The starting design was a 124-residue nanobody that had no well-defined position on its target, a DUF2203 family protein from Ignavibacteria. All structures and binding effects described here are model predictions, not experimental findings.

Target: MNEIKNFTIEEANKTLPYVKNIVRDILVTGTISRDLSLDPAKSKQNSLQIEKLAERINSLIEELESIGCYYKDWSFNVGLVDFPAMIDGNKVLLCWRSDEDEVKYYHDYSSGYAGRKLILEELIHSKIL

Starting nanobody: QVQLVESGGGSVQAGGSLRLSCAASGSISSFKILAWFRQAPGKGREGVAVIYRGKIAYDAVKGRFTISQDNAKNTLYLQMNSLKPEDTAMYYCAARLVWGDPDTLGLEEGYDYWGQGTQVTVSS

Structure prediction before any mutation:
């Protein structure tokens, strides 16, 4: 992919219902895969099923990427999704966690989730390209 | 279960070259991310080079090492050129079945499969 889509806050929130469905499937699939992997005897017996679940997770991650956003929770406990954006001419990532009703946080590329900040109302109304 | 086995390590003088190989017992093409790591004495394990989506996605040594894969031979390679004494380390190949965050590709925590390592020693 040669060009990264930049979301406005409004676009990210309009996309979010679709993202929520994909993340739900990632978390269900990831939980099943983790449960099969925790028992060494079962994990050996179930190696084909574990591979199929990995293919399913990969397909779901690729689906998020096809709409321009990125899955970030590799433990599959709580879904995290980043939406590339520009705020005041700076590249940022709008950040949504699956227990949140809307996209309302962002962070810069270097700080990640730990540096997430609430999006201020004046930034929502600014012209950002 | 997939096994990864490194080979090609050894001793070489500074400025020399080595080529490391990592043979997989299963199909190497089923892995989404393939990498080489290294661990020098007294240090943590660090990423050296990573293939992500068919491209070189991480390069800790600024073009001196080249990672490649040959799916027909089921093998991952690390071509190491212009070797320096600070490259002395145990070298490991590693792999993941599931896509990962490109920002963490050089961190060991995301890799599910590891080889036993092959020692590279570079004398001055």
């Amino acid at each position: 992919m040669n060009e990264i889509k930049n979301f406005t806050i409004e676009e990210a929130n309009k996309t979010l219902p679709y993202v929520k469905n994909i993340v739900r499937d990632i978390l269900v699939t990831g939980t099943i895969s983790r449960d099969l992997s925790l028992d060494p005897a079962k994990s050996k017996q179930n190696s084909l099923q574990i591979e199929k679940l990995a293919e399913r997770i990969n397909s779901l991650i690729e689906e998020l990427e096809s709409i321009g956003c990125y899955y970030k929770d590799w433990s599959f406990n709580v879904g995290l999704v980043d939406f590339p954006a520009m705020i005041d001419g700076n590249k940022v990532l709008l950040c949504w966690r699956s227990d949140e009703d809307e996209v309302k946080y962002y962070h810069d590329y270097s700080s990640g989730y730990a540096g997430r900040k609430l999006i201020l109302e004046e930034l929502i109304h600014s012209k950002i390209l | 279960q997939v096994q990864l086995v490194e080979s090609g390590g050894g001793s070489v003088q500074a400025g020399g070259s080595l080529r490391l190989s990592c043979a997989a017992s299963g199909s190497i093409s089923s892995f989404k991310i393939l990498a080489w790591f290294r661990q020098a004495p007294g240090k943590g394990r660090e990423g050296v080079a990573v293939i992500y989506r068919g491209k070189i996605a991480y390069d800790a040594v600024k073009g001196r090492f080249t990672i490649s894969q040959d799916n027909a031979k089921n093998t991952l390679y690390l071509q190491m050129n212009s070797l320096k004494p600070e490259d002395t380390a145990m070298y490991y190949c590693a792999a993941r079945l599931v896509w990962g965050d490109p920002d963490t590709l050089g961190l060991e925590e995301g890799y599910d499969y590891w080889g036993q390592g092959t020692q590279v020693t570079v004398s001055s």

Each variant was made from, and compared with, the best design so far, called the template. Residues are numbered sequentially along each chain, not by an antibody scheme.

The K32Y variant's predicted grip on the target was looser than the starting design's. The substitution replaced a flexible, positive side chain in the binder's CDR1 loop with an aromatic ring. Neither version docked reliably, so no contact explained the loss.

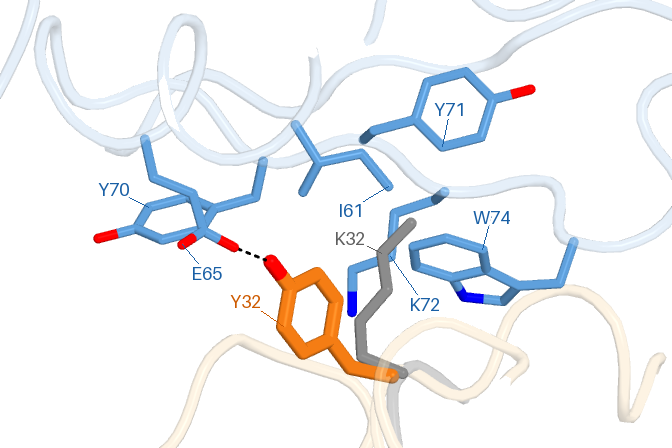
K32Y near target Ile61, Glu65 and Trp74, with the old side chain gray, the new one orange and target residues blue. In every panel, a dashed line is a polar contact in that particular model; the text goes by what most predictions agree on, which may be fewer bonds.

With R53A, the binder was predicted to bind less readily. Alanine removed the reach and charge of Arg53 in CDR2. Either might have mattered, but the binder's placement remained uncertain.

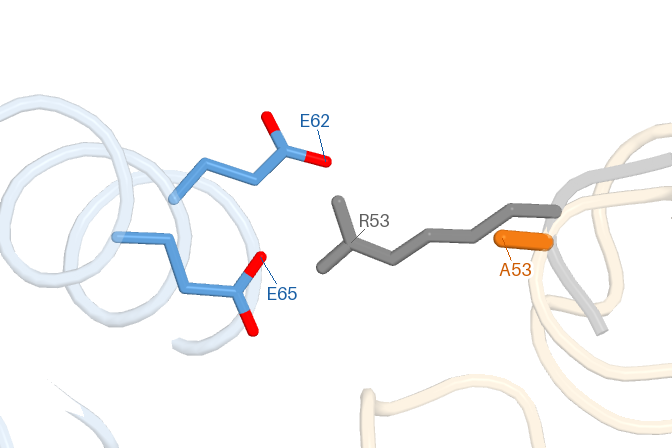
R53A with target Glu62 and Glu65.

Predicted binding after Y52F+V98G+D103N was worse than the template's. The binder lost a hydroxyl in CDR2, plus a branched side chain and a negative charge in CDR3. With no dependable pose, the blame could not be divided.

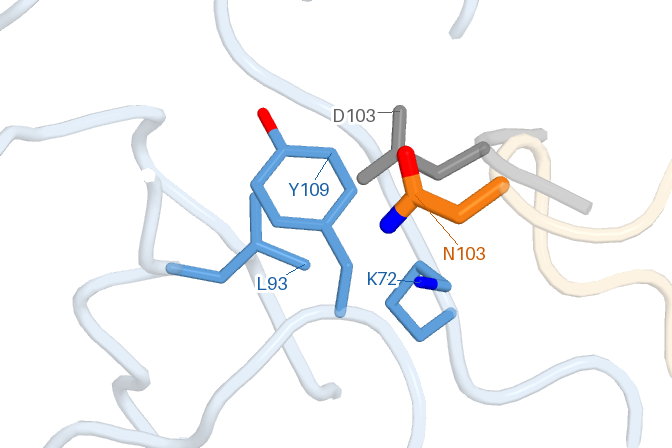
D103N with target Lys72, Leu93 and Tyr109.

I'd call R53A+R96G+G100R a loser for predicted binding. It removed arginines from CDR2 and CDR3 and put one in place of a flexible CDR3 glycine. No clear interface emerged, though R53A had already been unfavorable alone.

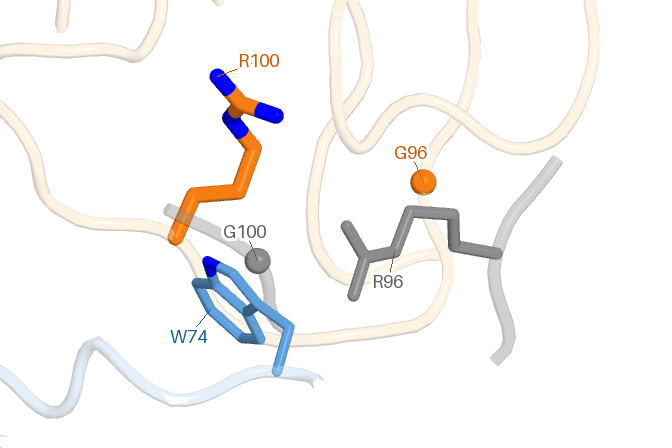
G100R and R96G with target Trp74.

Following L97F, the modelled complex showed impaired binding. This CDR3 position stayed hydrophobic but became larger and aromatic, and the extra surface did not settle the binder onto a site.

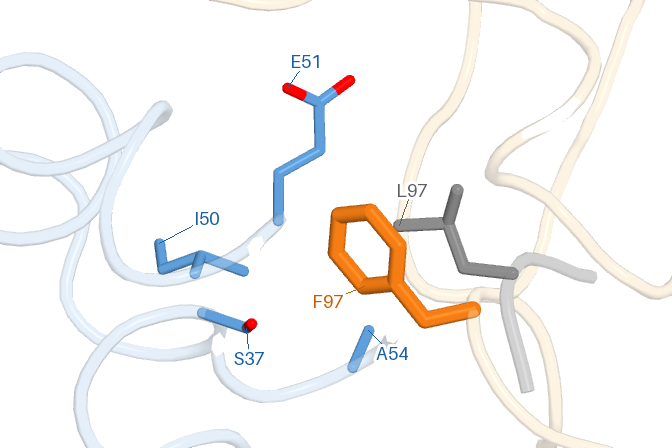
L97F with target Ile50, Glu51 and Ala54.

The R53Y variant's computed grip was looser than the template's, again without a reliable pose. Since both a small and a bulky neutral replacement had cost something, the binder's Arg53 was plausibly useful for its charge.

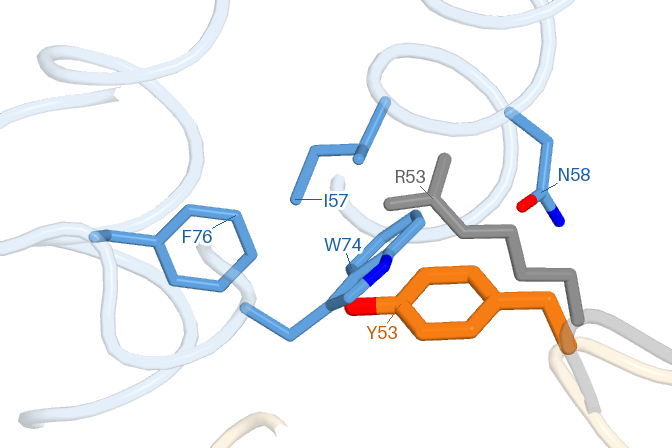
R53Y with target Ile57, Asn58, Trp74 and Phe76.

Carrying R96Y+V98F+D101E, the binder was expected to bind less readily. CDR3 gained two aromatic rings and a longer acidic side chain, but no trustworthy contacts from which to read their separate effects.

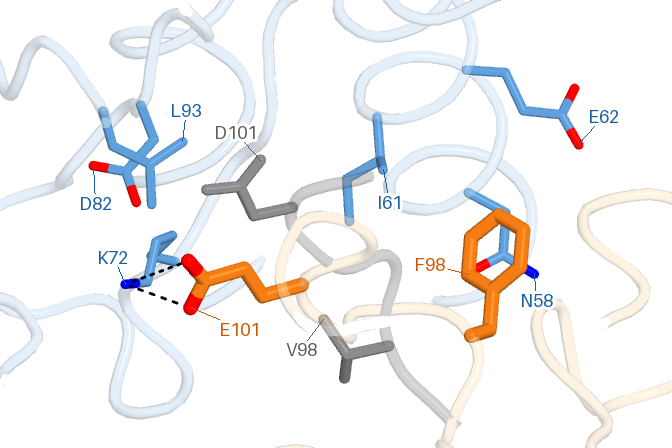
V98F and D101E with target Asn58, Ile61, Glu62 and Lys72.

Modelled binding after D101E alone was worse than the template's. Glutamate kept the charge of the binder's Asp101 while extending it by one carbon. Length may therefore have mattered, although the docking stayed ambiguous.

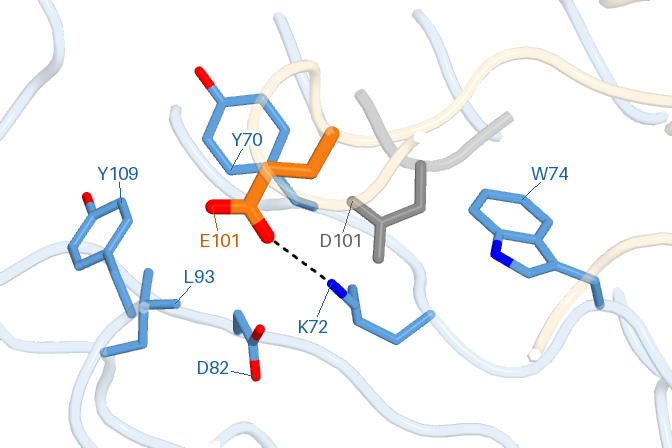
D101E with target Lys72, Trp74 and Asp82.

Y52F+G100S+D101F came out as a loser for predicted binding. It removed the CDR2 tyrosine's hydroxyl, restricted the CDR3 backbone and exchanged an acid for a ring. The pose was too uncertain to separate these effects, and the starting design remained the template.

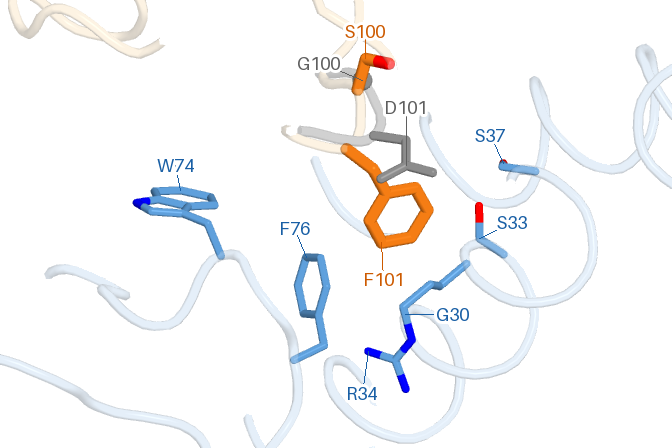
D101F and G100S with target Arg34, Trp74 and Phe76.

Following D101S, the complex showed improved predicted binding, and this variant became the template. The binder now had a definite position, with its small, polar Ser101 against target Lys72. Nearby, binder Leu97 rested on target Ala54 and made a backbone hydrogen bond to target Asn58. Serine may have let this particular CDR3 settle, but the contacts did not show why aspartate had not.

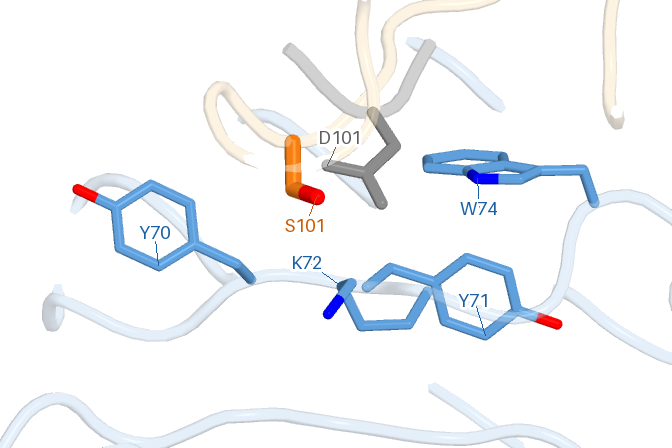
D101S with target Tyr70, Lys72 and Trp74.

The L97H variant's predicted grip was looser than the new template's. A polar ring replaced the leucine that had covered target Ala54, and the defined pose disappeared. Histidine evidently did not suit the loop as it then stood.

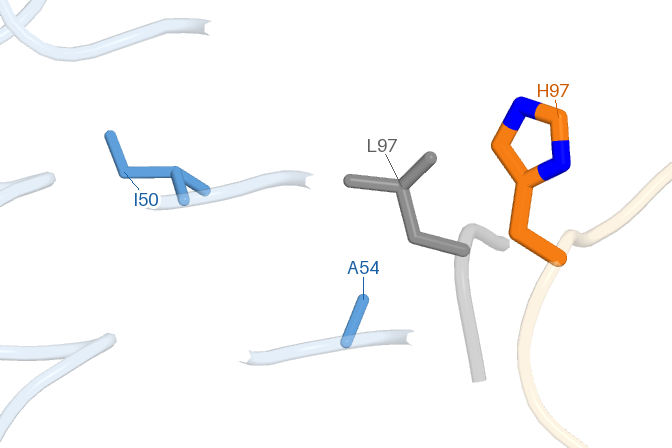
L97H with target Ile50 and Ala54.

With G100F, the binder was predicted to bind far less readily. Its Gly100 had only grazed target Glu65 and Trp74, yet phenylalanine there left it without a clear pose. The loop probably needed glycine's small size or its freedom to bend.

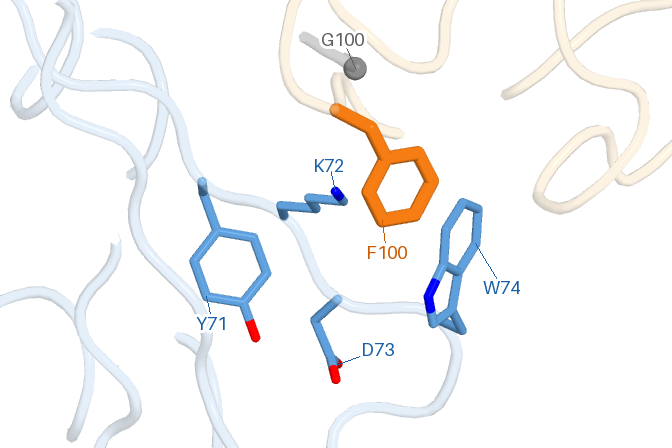
G100F with target Lys72, Asp73 and Trp74.

Computed binding after K32G was far worse than the template's. The binder's Lys32 had lain against target Asn58, and with glycine the placement became uncertain altogether. Tyrosine had also been unfavorable here, so lysine may have supported the binding loops beyond making that one contact.

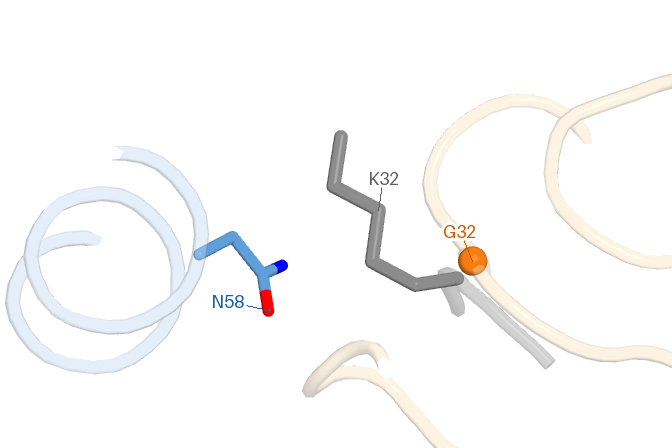
K32G with target Asn58.

I'd call P102S a loser for modelled binding. The binder's Pro102 had sat against target Tyr70, whereas the serine variant could not be placed reliably. Proline offers a nonpolar ring and a stiff backbone, and either could have steadied CDR3.

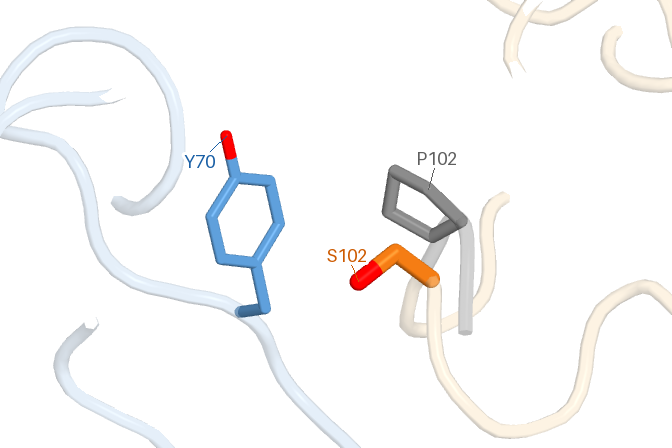
P102S with target Tyr70.

Following Y52T+G100I+S101N, predicted binding was greatly impaired. In the template, binder Tyr52 had brushed target Glu65, Gly100 had lain near it too, and Ser101 had met target Lys72. The variant had no settled pose. Bulk at position 100 was a reasonable suspect after G100F, but was not isolated here.

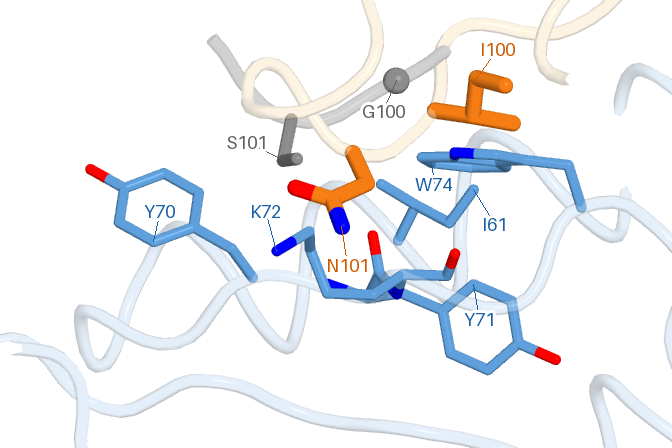
S101N and G100I with target Tyr70, Lys72 and Trp74.

The L97H+W99F+G110A variant's predicted grip was tighter than before, making it the template. Binder His97 lay against target Glu51 where leucine had met Ala54, and kept the backbone hydrogen bond to target Asn58. Binder Phe99 retained tryptophan's backbone bond to Asn58 and its packing against target Asn58, Ile61 and Glu62. Lacking a ring nitrogen, it gave up a hydrogen bond to Glu62. Binder Ala110, also in CDR3, lost glycine's faint contact with target Trp74.

Elsewhere, binder Arg53 gained a salt bridge to target Glu62, binder Arg96 hydrogen-bonded to the backbone of target Trp74, and binder Val98 met target Phe76. Binder Lys32 left target Asn58, and binder Asp103 no longer sat near the like-charged target Asp82. This looked like a collective reseating of the loops. No single substitution could take the credit, least of all L97H, which had been unfavorable alone.

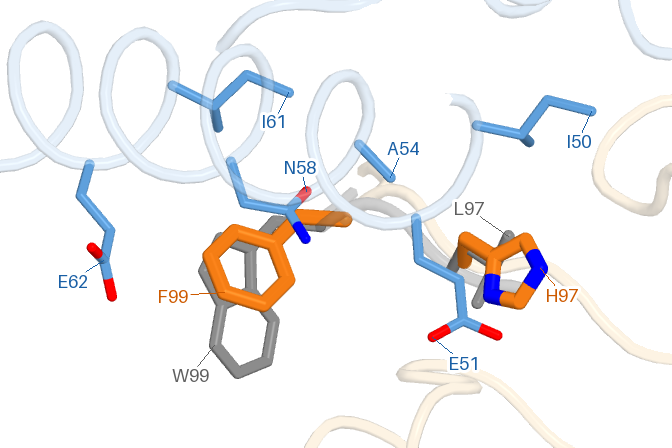
W99F and L97H with target Glu51, Ala54, Asn58, Ile61 and Glu62.

With F99L, the binder was expected to bind less readily. Leucine kept the backbone bond to target Asn58 and touched the same target residues, Asn58, Ile61 and Glu62, while binder Lys32 regained its Asn58 contact. The contacts alone did not explain the decline, but a flat ring may have covered this helical surface better than a branched chain.

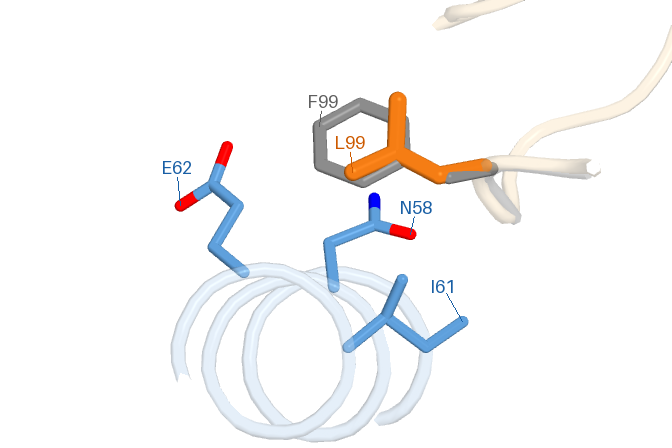
F99L with target Asn58, Ile61 and Glu62.

Predicted binding after S101D was far better than the template's, and the substitution was kept. The binder's Ser101 had by now been hydrogen-bonded to target Lys72 and in contact with target Trp74. Aspartate kept only the Trp74 contact. Binder Ser30 in CDR1 gained a hydrogen bond to target Glu51, while binder Arg96 lost its bond to the Trp74 backbone. These exchanges did not obviously account for so large a gain. The substitution restored the starting residue, so the preference at position 101 evidently depended on the rest of CDR3.

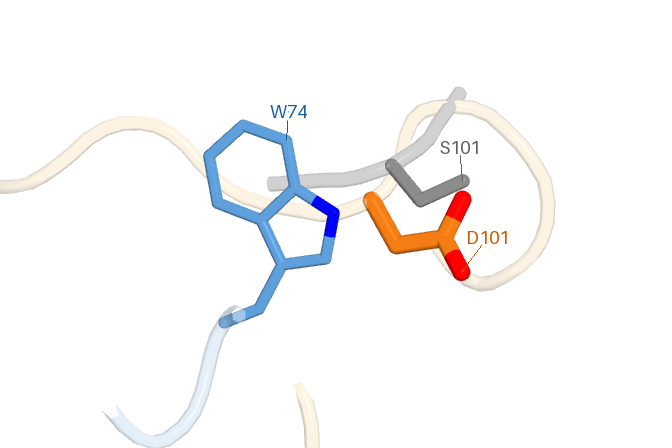
S101D with target Trp74.

This variant was the overall best. It differed from the start only by L97H+W99F+G110A, yet had a well-defined modelled interface and far better predicted binding.

Final nanobody: QVQLVESGGGSVQAGGSLRLSCAASGSISSFKILAWFRQAPGKGREGVAVIYRGKIAYDAVKGRFTISQDNAKNTLYLQMNSLKPEDTAMYYCAARHVFGDPDTLGLEEAYDYWGQGTQVTVSS

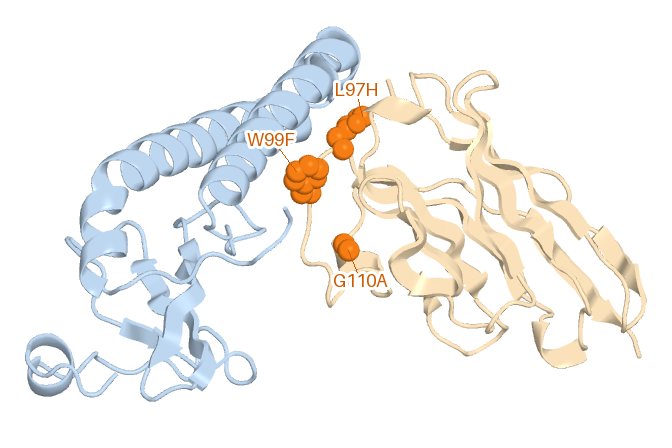
The final complex, with the target pale blue, the binder pale orange and side chains that differ from the start shown as orange spheres.

For this target, the predictions favored a binder that laid CDR3 along the helical face from Glu51 to Glu65 and reached the loop residues Trp74 and Phe76. At the center, the backbone of binder residues 97 and 99 hydrogen-bonded to target Asn58. Position 99 favored an aromatic ring, phenylalanine in the best design, against target Ile61, Glu62 and Trp74. Binder Val98 supplied a compact hydrophobic side chain against target Ala54 and Phe76.

Polar and charged partners suited the target's acidic residues. Binder Ser30 and His97 met target Glu51, and the positive Arg53 formed salt bridges to target Glu62 and Glu65. Position 101 favored a short side chain, with aspartate against target Trp74 preferred once His97, Phe99 and Ala110 were present.

The predictions argued against neutralizing binder Arg53, replacing Lys32 or Pro102, putting bulk at Gly100, or using leucine at 99. They also argued against judging CDR3 substitutions independently, since histidine at 97 and aspartate at 101 each fared differently as the rest of the loop changed.